Designing an antibody against a DUF3783 domain-containing protein

The target is a DUF3783 domain-containing protein from Eubacteriales, with this sequence: MREMVLYYNTVQNPNVAKLKGVLVRMGVRIKNITPEQVTQTVGYLAGIEGYPESEIPEVLPVIEEEMLVMRGFTSRRMDELLMNLRKAGVPKIALKAVVTESNCGWSFYHLYEEIREEHKKMSL

The starting antibody Fv, with its heavy chain (HC) and light chain (LC) each numbered sequentially, is: VH: EVQLVESGGGLVQPGGSLRLSCAASGFTFSNRYIHWVRQAPGKGLEWVGLINTLSGKTIYDPKFQDRATISADNSKNTAYLQMNSLRAEDTAVYYCARQRGVALDYWGQGTLVTVSS VL: DIQMTQSPSSLSASVGDRVTITCRASRDVNDFLNWYQQKPGKAPKVLIYYAKRLEEGVPSRFSGSGSGTDYTLTISSLQPEDFATYYCLQYFKRPLTFGQGTKVEIK

Co-folded model of the target and the binder:
């Protein structure tokens, strides 16, 4: 399985070039997620067969936080990615997830809400 | 502290025009959806439209599209609603609200528009 | 336009009662539905977003449920501060549409 990152960027993020440089050096495929795509399923965005394009609503949900969603990584490669991001001076990305069978059918926005809620609980 | 303050309401004659302001503070204004919602006295809530303050894109309820204009001035952290050809049925409290995710999480106090002869 | 029909339009209840308010959409809104509370002379306040997610600072006696076209707001044990009007809002399709409201009054 080819390593891939679904990356959602915030406006005016100065660290994007550093992050993408790390991904390119590691041979990781990058899928940039646009605000117009946040209602598409994780499976569709990751290019997984069986996840068709969804109808796009005219009023889009807003994601205001950076997200890094990993597909096809081993635990070792995931640790390597996070270490290389830190070494490159990329600040810790709070909202991270792995593509799973259970979340492939979720919209990208649904995934955002789940990991944001999970992150909030761990900070308590 | 996030704050939205509407202003510009008042008494207007039928056929007149009015420009409402929504002054924002306590958050980054220039990458938000700002909504306008109204409520006639004793009635329910009615969505008028929105603006994306980053792109300037607006979306309206079609019933207002011919006579409403939503705009924003990012240098003043202010959104505006211009209403033309006002009628008695436009009498309402007009609210602005910030969108966070999918929620309208902060609303102003509202400004009353009265359309009467 | 997606029509949102709330039931009941009004109700009377006592402190401690369980209150259930329903909202039916004329078509599937895919959980793009929020619940708002409004007290007289005040702006609405979001309680529940994305059908069932509790807004920060909202008491846990409030909950949302449902899917598709049928959604429910539940107040498990009504408190004096909960006497208000409640609105659902769908935001799946333009125009965004509110239900007509449900007024919760003291019995």
């Amino acid at each position: 399985m080819r390593e891939m990152v679904l990356y959602y960027n915030t406006v005016q993020n100065p660290n994007v070039a550093k992050l993408k440089g790390v991904l390119v050096r590691m041979g990781v495929r990058i899928k940039n997620i646009t605000p117009e795509q946040v209602t598409q399923t994780v499976g569709y965005l990751a290019g997984i067969e069986g996840y068709p394009e969804s109808e796009i609503p005219e009023v889009l949900p807003v994601i205001e936080e950076e997200m890094l969603v990993m597909r096809g990584f081993t635990s070792r490669r995931m640790d390597e990615l996070l270490m290389n991001l830190r070494k490159a001076g990329v600040p810790k990305i709070a909202l991270k997830a792995v593509v799973t069978e259970s979340n492939c059918g979720w919209s990208f926005y649904h995934l955002y809400e789940e990991i944001r809620e999970e992150h909030k609980k761990m900070s308590l | 502290e996030v704050q939205l303050v509407e202003s510009g309401g008042g008494l207007v004659q039928p056929g007149g025009s009015l420009r409402l302001s929504c002054a924002a503070s306590g958050f980054t204004f220039s990458n938000r959806y700002i909504h306008w919602v109204r409520q006639a006295p004793g009635k329910g809530l009615e969505w008028v439209g929105l603006i994306n303050t980053l792109s300037g894109k607006t979306i309206y309820d079609p019933k207002f599209q011919d006579r409403a204009t939503i705009s924003a001035d990012n240098s003043k952290n202010t959104a505006y609603l211009q209403m033309n050809s006002l009628r008695a049925e436009d009498t309402a409290v007009y609210y602005c609200a910030r969108q966070r995710g999918v929620a309208l999480d902060y609303w102003g106090q509202g400004t009353l528009v009265t359309v009467s002869s | 336009d997606i029509q949102m029909t709330q039931s009941p339009s009004s109700l009377s209840a006592s402190v401690g009662d369980r209150v259930t308010i329903t909202c039916r959409a004329s078509r599937d809104v895919n959980d793009f539905l929020n619940w708002y509370q409004q007290k007289p002379g005040k702006a609405p306040k979001v309680l529940i977003y994305y059908a069932k997610r509790l807004e920060e600072g909202v008491p846990s006696r409030f909950s949302g449920s449902g899917s598709g076209t049928d959604y429910t707001l539940t107040i498990s044990s009504l408190q004096p501060e909960d006497f208000a009007t409640y609105y659902c809002l769908q935001y799946f399709k333009r125009p965004l549409t509110f239900g007509q409201g449900t007024k919760v009054e003291i019995k």

All structures and effects on binding here are a model's predictions, presumably reasonable but not measured.

Could LC L96→A strengthen binding to the target? This leucine in CDR-L3 rests against target V59. No, predicted binding stays about level, and the starting design remains the reference, the best design so far. Alanine makes no steady contact with the target, while LC F32 picks up packing against target P61. The leucine's contact is probably either minor or offset by that gain.

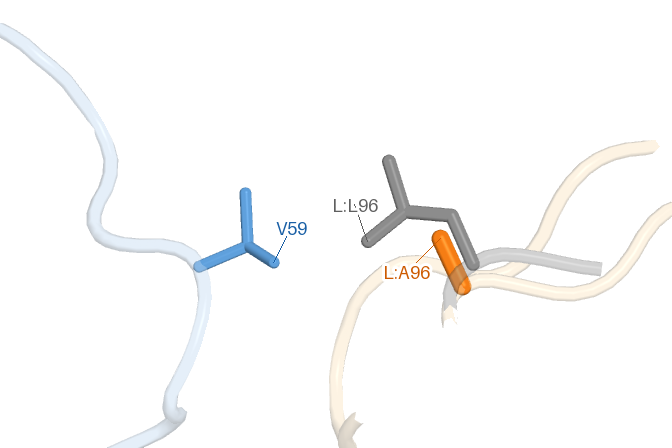
LC L96→A beside target V59, with the old side chain in gray, the new one in orange and the target in blue. Here and below, any dashes link polar atoms that lie close in one sampled model; some don't hold up in repeat predictions, and the text doesn't count them.

Is HC V102→S beneficial, detrimental or neutral? This CDR-H3 valine packs against target P61 and Y109. It is predicted to be beneficial, and the variant becomes the reference. Serine keeps the contact with P61, and its backbone forms a hydrogen bond to Y109. Elsewhere, LC R53 gains a salt bridge with target E117, and LC Y91 packs against target V59. A smaller, polar side chain may let the loop settle more comfortably against the target.

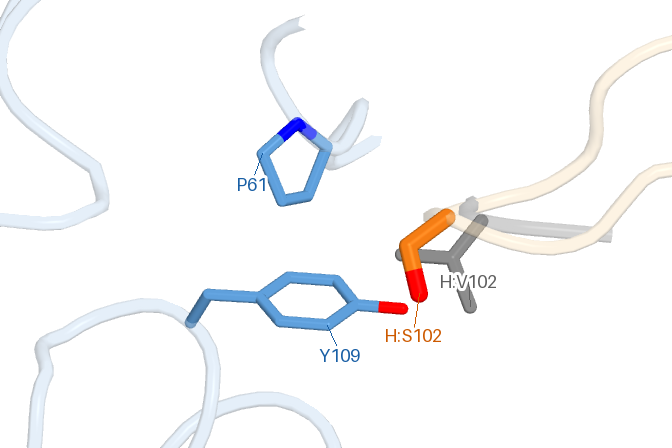
HC V102→S with target P61 and Y109.

Should LC Y50→S go into an affinity-maturation round? The tyrosine, in CDR-L2, lies against target Y109 and H110 and forms a hydrogen bond to target S107. No, it is predicted to weaken binding, so the reference stands. Serine forms a hydrogen bond to target E113, and LC R53 gains a salt bridge to the same residue. However, the ring's contacts vanish, LC Y49 loses its hydrogen bond to E113, and HC S102 leaves target P61. The new polar contacts apparently cannot make up for a broad aromatic surface against this helix.

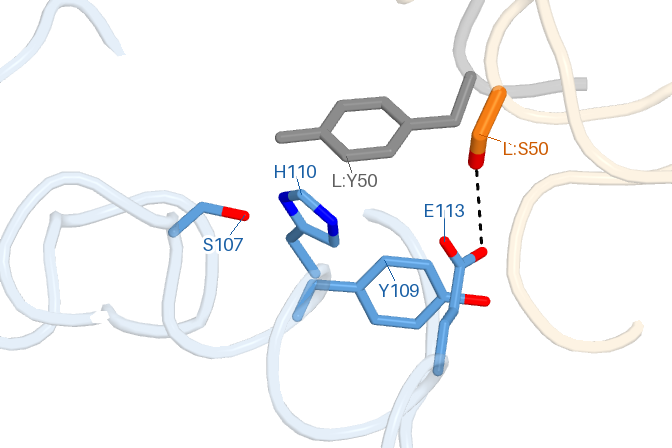
LC Y50→S with target S107, Y109, H110 and E113.

Could HC S102→D improve affinity? In the reference, this serine touches target P61 and bonds through its backbone to target Y109. No, predicted binding falls sharply, and the replacement is dropped. The model finds no reliable placement for the antibody, so there are no new contacts to inspect. Valine and serine are both uncharged, and a plausible explanation is that aspartate brings a negative charge into a snug site near the target's acidic helix.

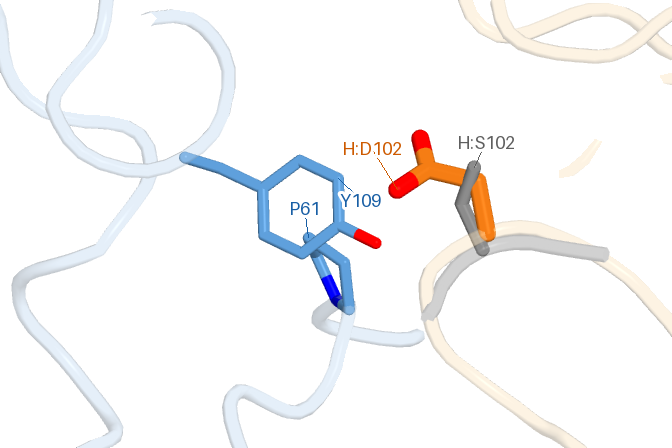
HC S102→D with target P61 and Y109.

Does HC G101→S help, hurt or make no difference? This CDR-H3 glycine forms a backbone-to-backbone hydrogen bond with target V62. It helps in the prediction, and the new reference carries serines at both HC 101 and 102. The bond to V62 survives, and the added hydroxyl forms hydrogen bonds to target Y109 and E113. Next door, HC S102 now bonds to Y109 through its side chain instead of its backbone. There seems to be room here for a small polar group that ties the target's loop and helix to a single antibody residue.

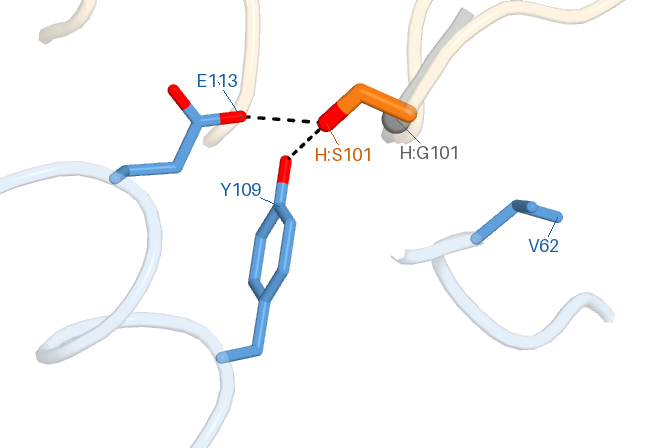
HC G101→S with target V62, Y109 and E113.

Does LC R94→V belong in a maturation round? This CDR-L3 arginine packs against target E58, with which it also formed a salt bridge in the starting design. It is optional, since predicted binding is essentially unaffected, and the reference keeps arginine. Valine still packs against E58 and adds a hydrogen bond from its backbone, while HC L50 gains contact with target V59. The positive charge therefore looks dispensable, even beside a glutamate.

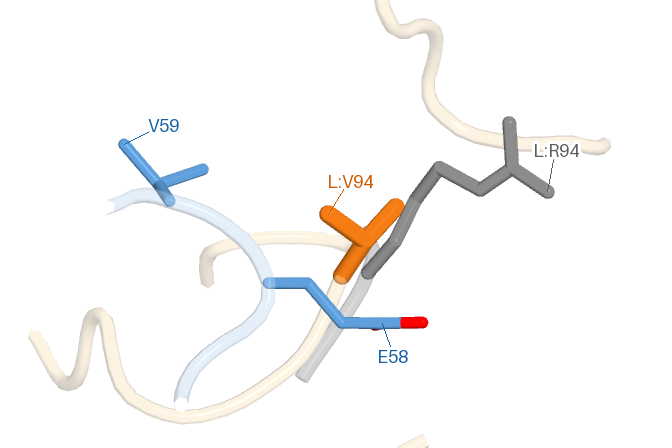
LC R94→V with target E58 and V59.

Could HC Q99→W tighten binding? The glutamine, in CDR-H3, forms a hydrogen bond to the backbone of target L60. No, it is expected to reduce binding greatly, and glutamine stays. The variant yields no trustworthy model of the complex. Tryptophan is much larger and more rigid, so it probably disrupts the hydrogen bond and crowds the target loop running from V59 to V62.

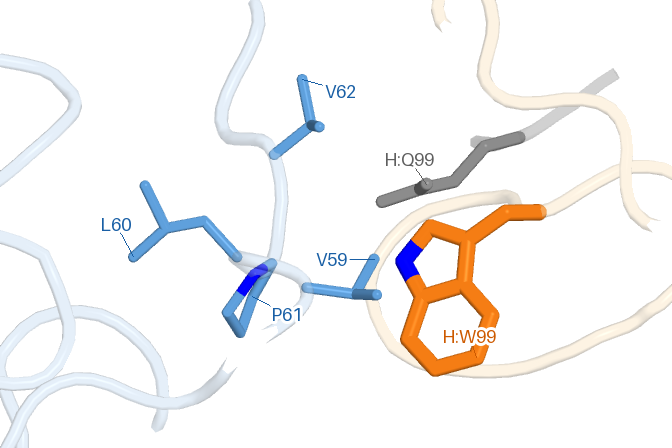
HC Q99→W with target V59, L60, P61 and V62.

Which word fits HC L54→A: beneficial, detrimental or neutral? This CDR-H2 leucine has no lasting contact with the target. Neutral is the prediction, and the reference is unchanged. Alanine does not engage the target either. The position appears to lie outside the interface, a reminder that belonging to a CDR does not make a residue part of the binding surface.

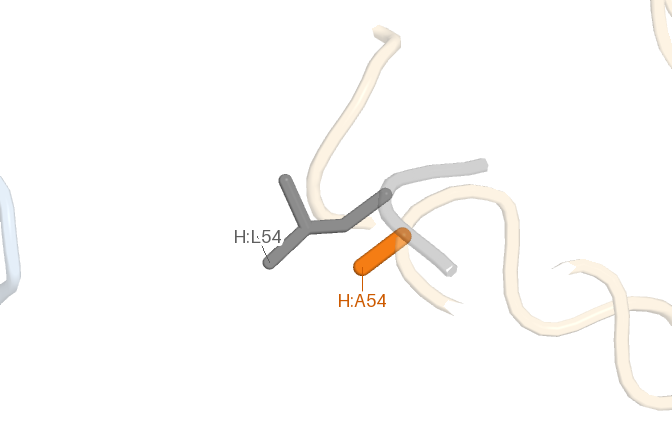
HC L54→A, with no target residue close enough to be drawn.

Should HC S101→F be taken into maturation? The serine bonds to target V62 through its backbone and to target Y109 and E113 through its hydroxyl. No, predicted binding is far weaker, and serine is retained. Phenylalanine keeps the backbone bond and packs against target E64, Y112 and R116. HC R100 even trades an unfavorable closeness to target R116 for a salt bridge with E64, and HC L50 gains contact with target V59. But both hydroxyl bonds disappear, as does the bond from HC S102 to Y109. Since glycine also lacks a hydroxyl and was accommodated, the ring's bulk is probably part of the problem, shifting the loop from its preferred position.

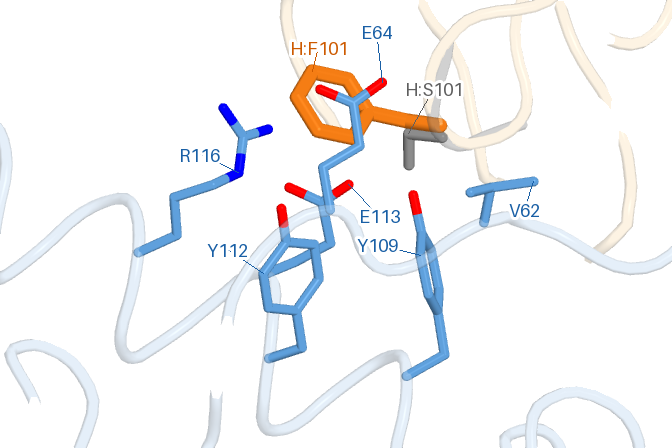
HC S101→F with target V62, E64, Y109, Y112, E113 and R116.

Could LC R53→G boost affinity? This CDR-L2 arginine lies along target E113 and E114 and forms salt bridges with target E114 and E117. No, the model predicts a large loss, and the reference holds. With glycine here, it cannot dock the antibody convincingly. A long, positively charged side chain suits this cluster of glutamates, and removing it likely costs both electrostatic attraction and packing.

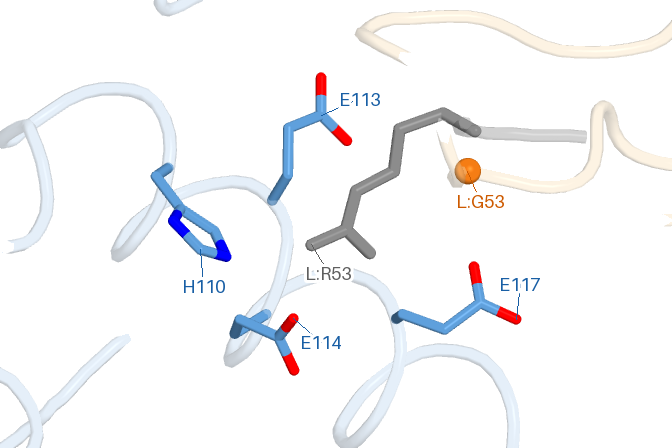
LC R53→G with target H110, E113, E114 and E117.

Are HC Y33→I and LC Y49→W, made together, beneficial, detrimental or neutral? HC Y33, in CDR-H1, only grazes target V59. LC Y49, a framework residue, packs against target E113 and forms hydrogen bonds to it and to target R116. The pair is predicted to be strongly detrimental, and neither replacement is kept. No dependable binding arrangement emerges. Tryptophan lacks the tyrosine's hydroxyl and takes more space, which could disturb the contacts with the helix, but neither change is tested alone, so the loss cannot be assigned to one.

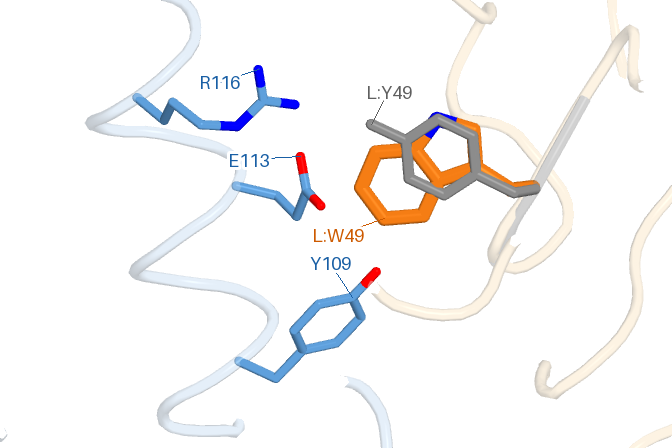
LC Y49→W, with the variant laid onto the reference's pose, beside target Y109, E113 and R116.

Should HC Y33→N and LC R94→V enter maturation together? In the reference, the tyrosine brushes target V59 and the arginine packs against target E58. Yes, the pair is predicted to improve binding, and both join the reference. Asparagine lightly touches target V59, L60 and V62, while valine again packs against E58 and bonds to it through the backbone. HC L50 gains packing on V59 and LC K93 on E58, although LC Y50 loses its hydrogen bond to target S107. Because LC R94→V alone was neutral, the gain seems to need the asparagine, either by itself or in partnership with valine. Its smaller side chain may give the target loop more room.

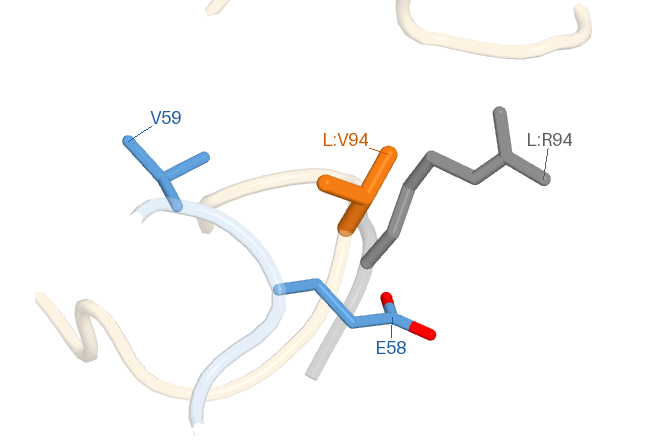
LC R94→V with target E58 and V59.

Could LC F32→G make binding stronger? This CDR-L1 phenylalanine packs against target T39, P57, P61 and Y109. No, it likely weakens binding according to the model, and phenylalanine stays in the reference. Glycine makes no stable contact with the target. The ring probably fills a largely nonpolar space between the target's prolines and tyrosine, and deleting it leaves that space empty.

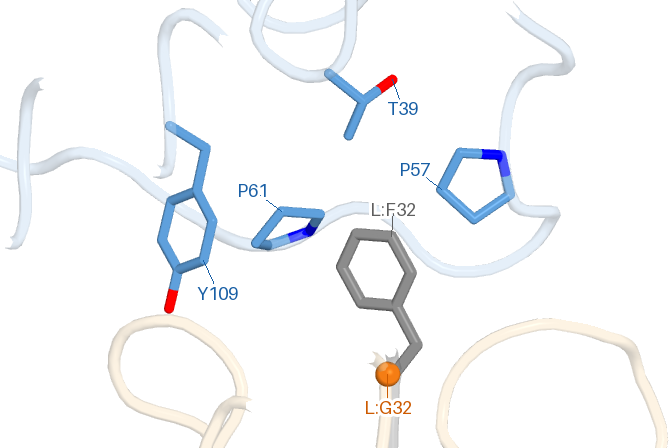
LC F32→G with target T39, P57, P61 and Y109.

Is LC Y91→M favorable, unfavorable or neutral? This CDR-L3 tyrosine packs against target V59 and forms a hydrogen bond to the backbone of target L60. It is predicted to be favorable, and the variant becomes the reference. Methionine loses the hydrogen bond and makes only faint contact with target P57 and V59. A flexible side chain might fit more easily here, but the contacts do not explain the improvement.

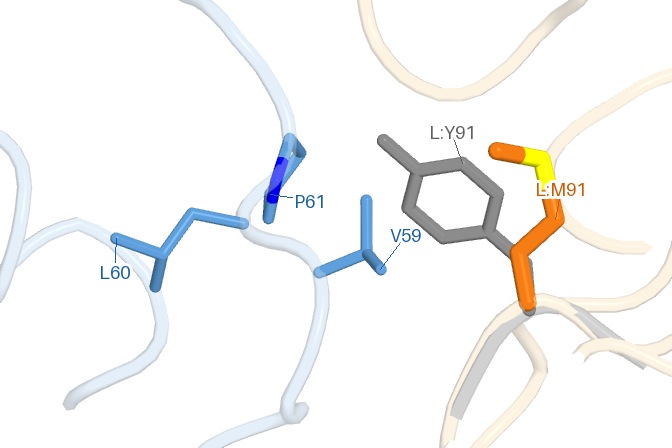
LC Y91→M with target V59, L60 and P61.

The best design overall carries HC Y33→N, G101→S and V102→S together with LC Y91→M and R94→V. It is predicted to bind far better than the starting antibody, with a confidently modelled interface. Its sequence is: VH: EVQLVESGGGLVQPGGSLRLSCAASGFTFSNRNIHWVRQAPGKGLEWVGLINTLSGKTIYDPKFQDRATISADNSKNTAYLQMNSLRAEDTAVYYCARQRSSALDYWGQGTLVTVSS VL: DIQMTQSPSSLSASVGDRVTITCRASRDVNDFLNWYQQKPGKAPKVLIYYAKRLEEGVPSRFSGSGSGTDYTLTISSLQPEDFATYYCLQMFKVPLTFGQGTKVEIK

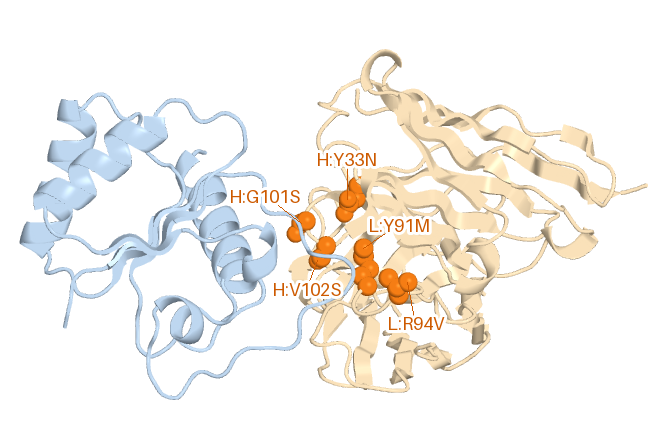
The whole final complex, with the target in pale blue, the antibody in pale orange and the side chains that differ from the start as orange spheres.

The predictions favor a binder that holds two parts of this target, the loop from E55 to E64 and the helix from Y109 to K120. For the loop, they favor glutamine at HC 99 to bond with the target backbone, and an aromatic ring at LC 32 to pack among target P57, P61 and Y109. Small, uncharged polar residues suit HC 101 and 102, where serines reach the helix while the backbone of HC 101 pairs with target V62. Along the helix, the predictions favor tyrosine at LC 50 for packing and arginine at LC 53 for the glutamates, with LC Y49 and the salt bridge from LC E56 to target K120 also retained.

Methionine at LC 91 and the pairing of HC N33 with LC V94 are favored too, for less certain reasons, while HC 54 and LC 96 tolerate alanine. The modelled results argue against bulky rings at HC 99 or 101, a negative charge at HC 102, and stripping the large side chains from LC 32, 50 or 53.